Interviewer: The target is a bacterial rhodanese-related sulfurtransferase: MDVLTTLQQWYLSQCNEEWEHSRGISIGTLDNPGWLIEVDLAGTDLDGIPFTGRRYGIGDNGHPVGRNWLDCKVEGSKFRGYGGPEKLNELITVFLEWAQANLKFSG

The starting binder is a nanobody: EVQLVESGGGVVQPGGSLRLSCAASGFTVDDVINYWYRQAAGIERELIASITFFGKKNYVDSVKGRFTISRDNSENTMYLQMNSLRAEDTGLYYCASVDFIEALRDPVDLYWGQGTLVTVSS

Computed backbone of the complex, before any changes:
Amino acid sequence: MDVLTTLQQWYLSQCNEEWEHSRGISIGTLDNPGWLIEVDLAGTDLDGIPFTGRRYGIGDNGHPVGRNWLDCKVEGSKFRGYGGPEKLNELITVFLEWAQANLKFSG
Amino acid sequence: EVQLVESGGGVVQPGGSLRLSCAASGFTVDDVINYWYRQAAGIERELIASITFFGKKNYVDSVKGRFTISRDNSENTMYLQMNSLRAEDTGLYYCASVDFIEALRDPVDLYWGQGTLVTVSS
Repeated sequence: MDVLTTLQQWYLSQCNEEWEHSRGISIGTLDNPGWLIEVDLAGTDLDGIPFTGRRYGIGDNGHPVGRNWLDCKVEGSKFRGYGGPEKLNELITVFLEWAQANLKFSG
Repeated sequence: EVQLVESGGGVVQPGGSLRLSCAASGFTVDDVINYWYRQAAGIERELIASITFFGKKNYVDSVKGRFTISRDNSENTMYLQMNSLRAEDTGLYYCASVDFIEALRDPVDLYWGQGTLVTVSS
């Protein structure tokens, strides 16, 4: 199953007639260049779940070094993934791996 | 119908290696999260390794560096390569799987194999 289809299914699984009306997911571009994915976590299964963070290719001054960079974090009940122009797939993958790691099982 | 069938267990000396296989039917291995559990006598099953459907691998500390989880989509099979085996690795080894999308919709049990026995003894 591809990354976009998996993200769509995660989105659908979180829809409860409230979250998707005022929150949800946004994907946009950055002038670095790059990508931003933002997921509002309040009211989802990931609300309050710890996220370790994932970051590379960022210099000590907080600015990207070249095109091979990524910075994913959770801030203020939002997942925010920032990355270089070729990182959109990886940004979504980082989010979905976190979702997979926090599935509930019986047994 | 979902089925998981383990094979490759056996008796091995300390320091030896084994490769366990888990043949899957009823789903495609690259669409699921795959797990290996083990159970020593008198102890509850413990998760020892996992692989996400994107291919990210996770291990408990006691096996990290010695065991490798993998899968082969063309054979629809999951593997556990076990190296540098120790007496404490003796136990019944189970593969397990869950469809991520199915698990998002409802709380589900893992699909389990029957288990394959690994005995590490001199």

Where do they meet?

Designer: Every structure and binding effect here is predicted by computation, not measured. Numbering runs sequentially along each chain, without an antibody scheme. The target offers a helical surface, including Thr6, Gln9, Glu97 and Gln100, and a tail from Leu103 to Gly107. The binder's CDR2 loop sits on the helices, while CDR1 and CDR3 reach both helices and tail.

Interviewer: Tell me what Ile33Val, Phe54Leu and Lys56Leu together do to affinity.

Designer: They lower it, in the prediction. Originally, binder Ile33 rests on target Gln100, Lys56 on target Glu97, and Phe54 on target Val3, Thr93, Leu96 and Glu97. The variant has no reliable modelled position, so its contacts are unknown, and I can't separate the changes.

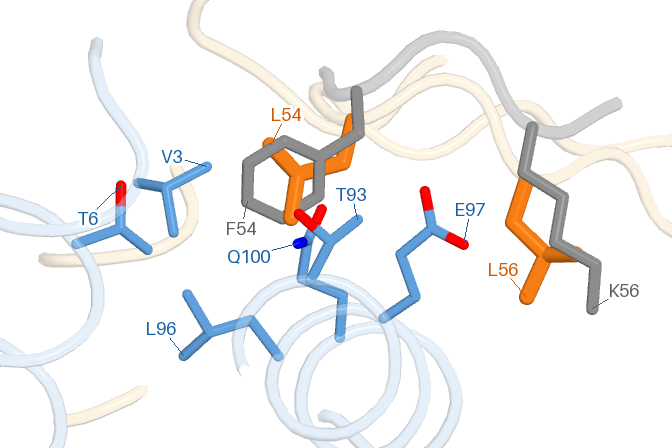
Phe54Leu and Lys56Leu, with old side chains gray, new ones orange, and target residues including Val3, Leu96 and Glu97 blue. These views use one predicted model apiece and draw its polar contacts as dashes; the text goes by what most predictions agree on, which may be fewer bonds.

Interviewer: Say we engineer in Phe54Val and Val108Ser. Gain, loss, or no real change in binding?

Designer: A predicted loss, with no dependable structure. Valine may be too short to cover the patch under binder Phe54. Binder Val108 bonds backbone to backbone with target Ser106, which serine could in principle also do.

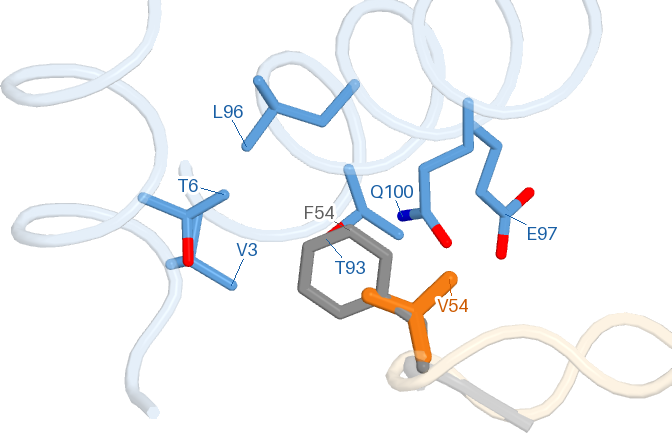
Phe54Val, overlaid on the starting pose, near target Val3, Thr93 and Leu96.

Interviewer: Could Ile101Leu with Leu110Ile give a tighter hold?

Designer: No, the computed hold is looser. Binder Ile101 starts against target Met1, Thr6 and Gln9, and binder Leu110 against target Phe105. Both changes preserve size and move a branch, so shape may matter, though the variant's placement is uncertain.

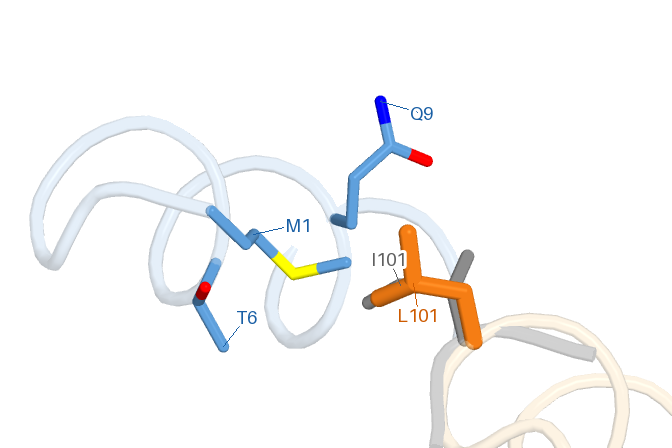
Ile101Leu beside target Met1, Thr6 and Gln9.

Interviewer: Is Phe54Leu with Leu104Met likely to make the binder stickier?

Designer: No, it's predicted to be less sticky. Besides losing the ring at 54, the binder gets a more flexible chain where its Leu104 meets target Trp10, Ser13 and Leu103. No trustworthy pose shows how either change settles.

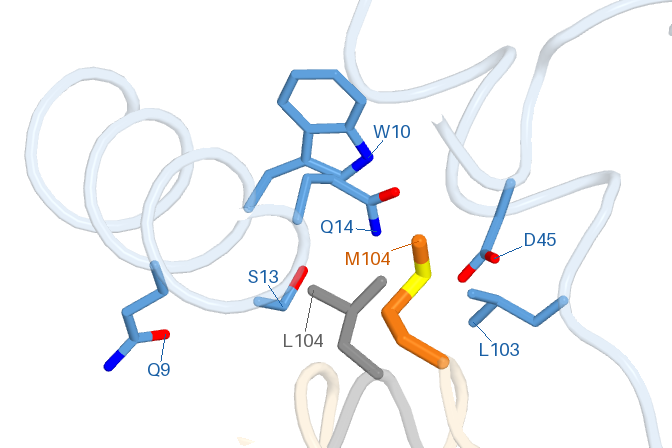
Leu104Met near target Trp10, Ser13 and Leu103.

Interviewer: Tell me what Asp109Glu does to affinity.

Designer: It lowers predicted affinity. Binder Asp109 hydrogen-bonds to target Ser106. Glutamate keeps the charge but is one carbon longer, so I suspect its reach suits the tail poorly, although the new geometry is unresolved.

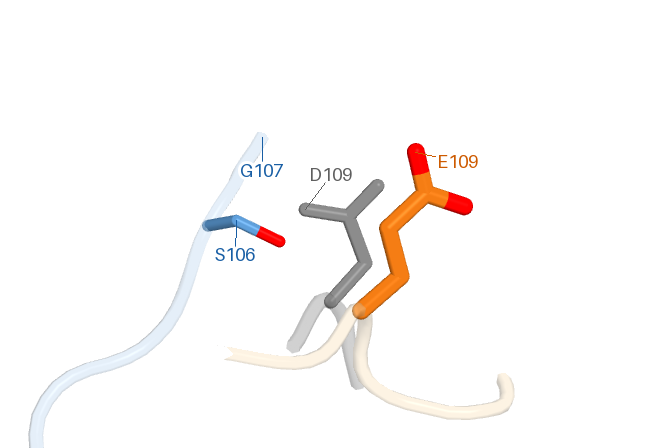
Asp109Glu beside target Ser106 and Gly107.

Interviewer: Say we make Phe54Leu alone. Gain, loss, or no real change?

Designer: A loss in modelled binding, and this time position 54 is isolated. The variant can't be placed reliably, but I infer that the broad aromatic ring covers the surface around target Val3 and Leu96 better than a smaller aliphatic chain.

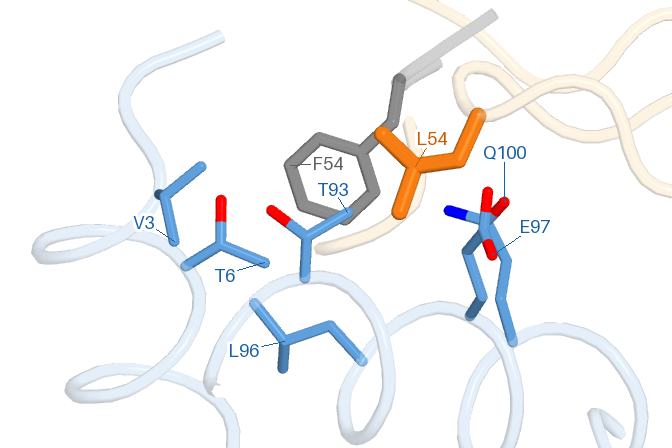
Phe54Leu among target Val3, Thr93, Leu96 and Glu97.

Interviewer: Could Asp30Trp, Asp31Phe and Val98Leu tighten the hold?

Designer: No, a looser hold is expected. In the starting binder, Asp30 has no lasting contact, Asp31 grazes target Met1, and Val98 lies against target Phe105. All three changes add hydrophobic bulk, but without a credible pose I can't say which hurts.

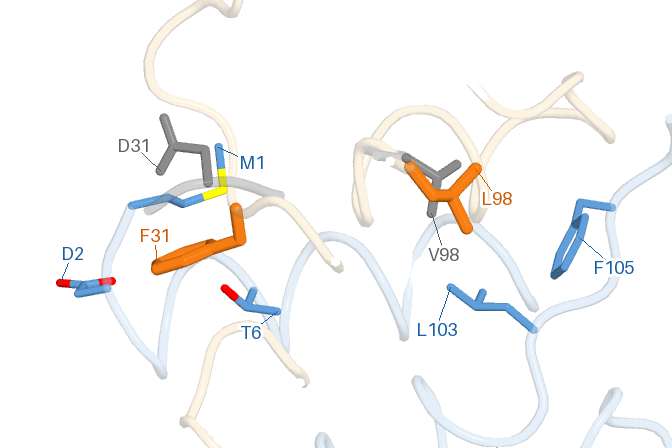
Val98Leu and Asp31Phe with target Met1, Leu103 and Phe105.

Interviewer: Is Leu110Met likely to make it stickier?

Designer: No, predicted binding is about the same. Methionine leans on target Phe105 as leucine does, so either hydrophobic chain seems to serve. A hydrogen bond appears between binder Thr52 and target Glu97 without clear benefit. The starting design remains the current lead.

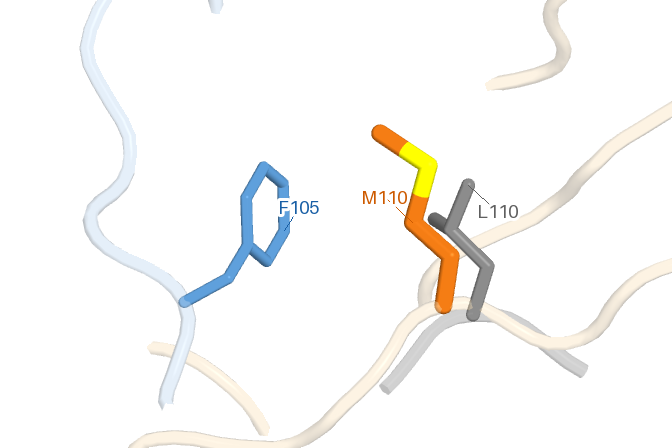
Leu110Met beside target Phe105.

Interviewer: Tell me what Ile101Thr with Ala103Ser does to affinity.

Designer: The pair lowers computed affinity. Each change puts a hydroxyl at a nonpolar contact: binder Ile101 touches target Met1, Thr6 and Gln9, and binder Ala103 touches target Leu103. Burying a polar group without a partner is costly, which could explain it, but the new contacts can't be modelled with confidence.

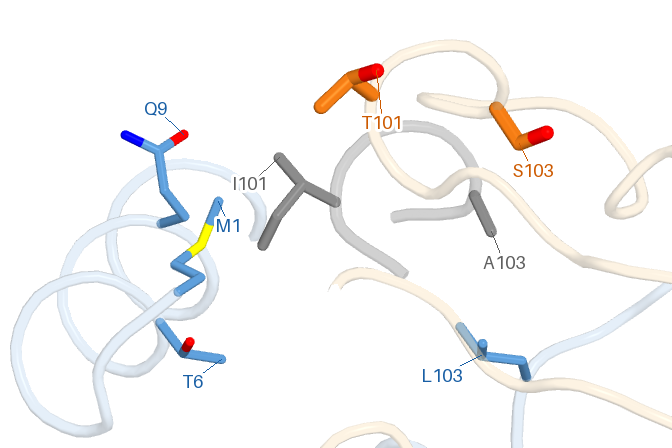
Ile101Thr and Ala103Ser, overlaid on the starting pose, with target Met1, Thr6, Gln9 and Leu103.

Interviewer: Say we engineer in Phe53Leu, Ile101Val and Val108Ala. Gain, loss, or no real change?

Designer: A predicted gain, and this variant becomes the current lead. Binder Leu53 keeps the packing and backbone hydrogen bond with target Gln100 but leaves target Thr6. Binder Val101 touches only target Gln9. Binder Ala108 keeps its backbone pairing with target Ser106, adds hydrogen bonding there, and meets target Phe105.

Elsewhere, binder Thr52 bonds to target Glu97 and binder Phe54 reaches target Thr6, while binder Phe100 loses target Ala99. Smaller side chains may let the loops settle differently, but no single change can take the credit.

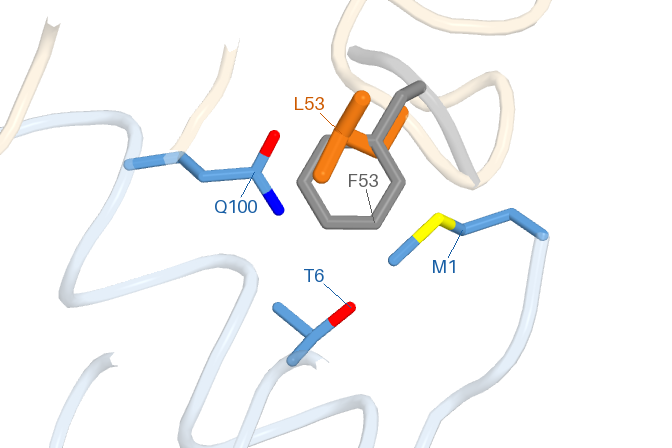
Phe53Leu near target Met1, Thr6 and Gln100.

Interviewer: Could Ala103Phe give that lead a tighter hold?

Designer: Yes, the modelled hold is tighter, and the change joins the current lead. Alanine at binder position 103 touches only target Leu103, while phenylalanine spans target Leu103 and Phe105. I infer that the ring covers more of the tail's hydrophobic surface. Binder Phe100 also regains target Ala99, though binder Asp109 loses its hydrogen bond to target Ser106.

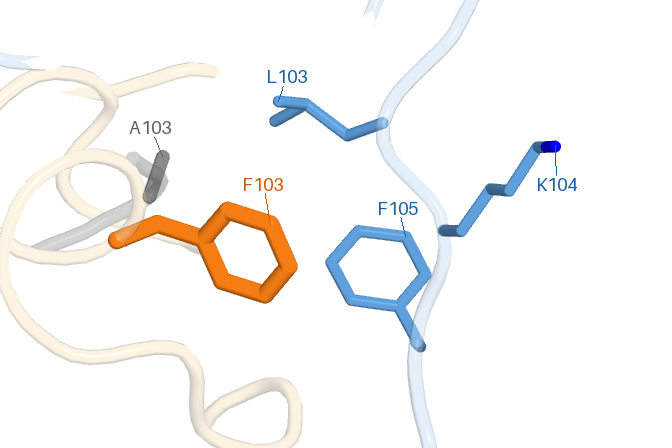
Ala103Phe beside target Leu103, Lys104 and Phe105.

Interviewer: Is Asp31Val with Thr52Ser likely to make it stickier?

Designer: Yes, it's predicted to be stickier, so the current lead takes both. Binder Ser52 keeps the hydrogen bond to target Glu97 while giving up threonine's packing against target Glu97 and Gln100. Binder Val31 has no persistent contact, where aspartate brushes target Met1. Backbone hydrogen bonding is also gained between binder Ala108 and target Ser106. The contacts at the changed positions don't explain the improvement, and neither change is tested alone.

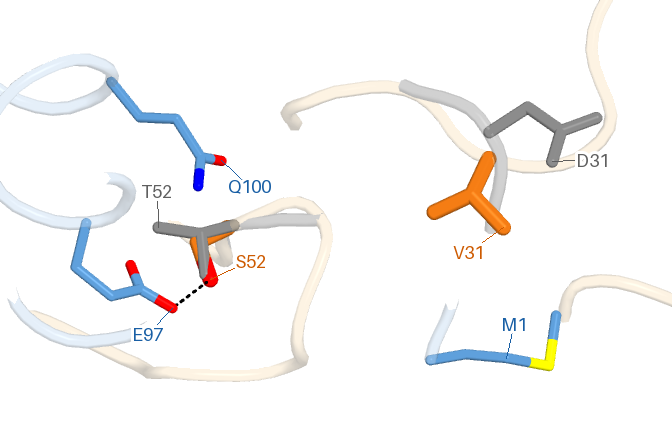
Thr52Ser and Asp31Val with target Met1, Glu97 and Gln100.

Interviewer: Tell me what Leu53Trp and Phe103Trp do to affinity.

Designer: They lower predicted affinity sharply. In the current lead, binder Leu53 sits against target Gln100, and binder Phe103 against target Leu103 and Phe105. Tryptophan's double ring may be too large at either place or both, but there is no reliable structure to settle it.

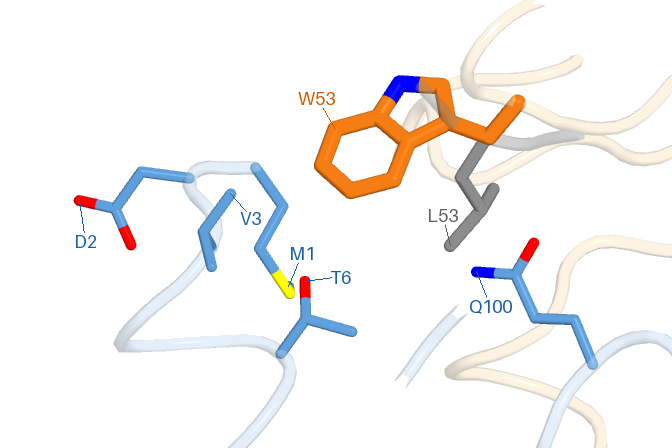
Leu53Trp near target Met1, Val3, Thr6 and Gln100.

Interviewer: Say we put Asp109Glu into the current lead. Gain, loss, or no real change?

Designer: A large computed loss. Binder Asp109 now rests against target Gly107 with no hydrogen bond to target Ser106, so breaking that bond can't explain both glutamate results. Side-chain length seems a likelier common cause, though this variant's pose is also uncertain.

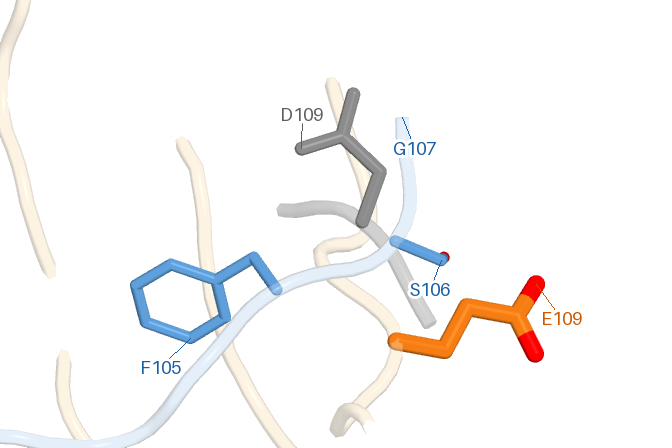
Asp109Glu beside target Phe105, Ser106 and Gly107.

Interviewer: Could Leu53Ile, Ala108Val and Asp109Glu together tighten the hold?

Designer: No, the expected hold is far looser. Branching is added next to the backbone where binder Leu53 bonds to target Gln100 and binder Ala108 to target Ser106. I can't tell whether those bonds survive. Asp109Glu already causes a large predicted drop alone, so the other two changes needn't be to blame.

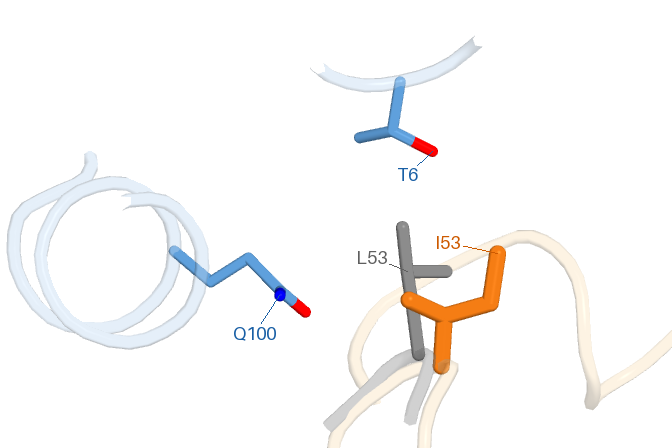
Leu53Ile, overlaid on the current lead's pose, with target Thr6 and Gln100.

Interviewer: Is Phe103Ala likely to make the binder stickier?

Designer: No, it's predicted to be much less sticky. Alanine keeps target Leu103 but can't reach target Phe105. Binder Phe100 loses target Ala99, and binder Asp109 trades its contact with target Gly107 for the hydrogen bond to target Ser106. This mirrors Ala103Phe and suggests that the ring's packing is worth more than that bond.

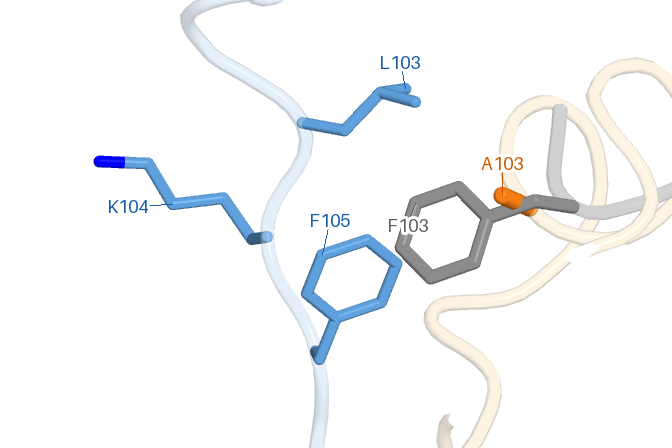
Phe103Ala beside target Leu103, Lys104 and Phe105.

Interviewer: Which design ranks best overall?

Designer: The one carrying Asp31Val, Thr52Ser, Phe53Leu, Ile101Val, Ala103Phe and Val108Ala. It is predicted to bind far better than the start, with moderate confidence in the modelled interface. Its sequence is: EVQLVESGGGVVQPGGSLRLSCAASGFTVDVVINYWYRQAAGIERELIASISLFGKKNYVDSVKGRFTISRDNSENTMYLQMNSLRAEDTGLYYCASVDFVEFLRDPADLYWGQGTLVTVSS

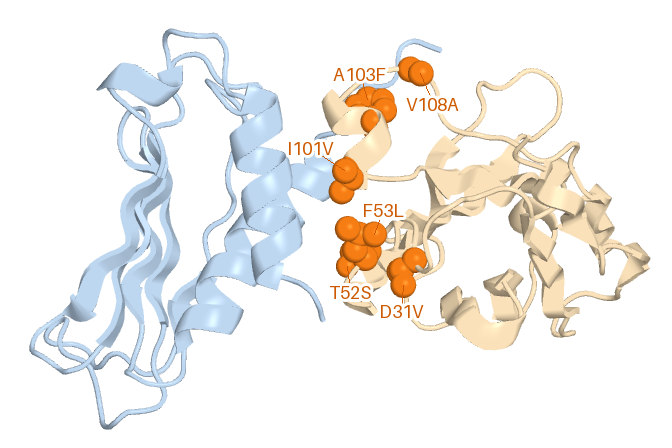
The final complex, with the target pale blue, the binder pale orange, and side chains that differ from the start as orange spheres.

Interviewer: What does this target want from a binder?

Designer: The predictions favor two aromatic anchors: binder Phe54 on the helical patch around target Val3 and Leu96, and binder Phe103 across target Leu103 and Phe105. They also favor the shorter aspartate over glutamate at binder position 109. Single changes support all three.

With less certainty, they favor a small hydroxyl side chain at 52 facing target Glu97, leucine at 53, valine at 101, and alanine at 108, whose backbone pairs with target Ser106. Leucine and methionine both serve at 110. Binder Ile33, Tyr35, Lys56, Val98, Phe100 and Leu104 complete the interface, though none is tested alone.

The predictions argue against shrinking either anchor or lengthening Asp109. From combined changes only, they also suggest caution with tryptophan at binder positions 53 and 103, and with polar side chains at 101 and 103.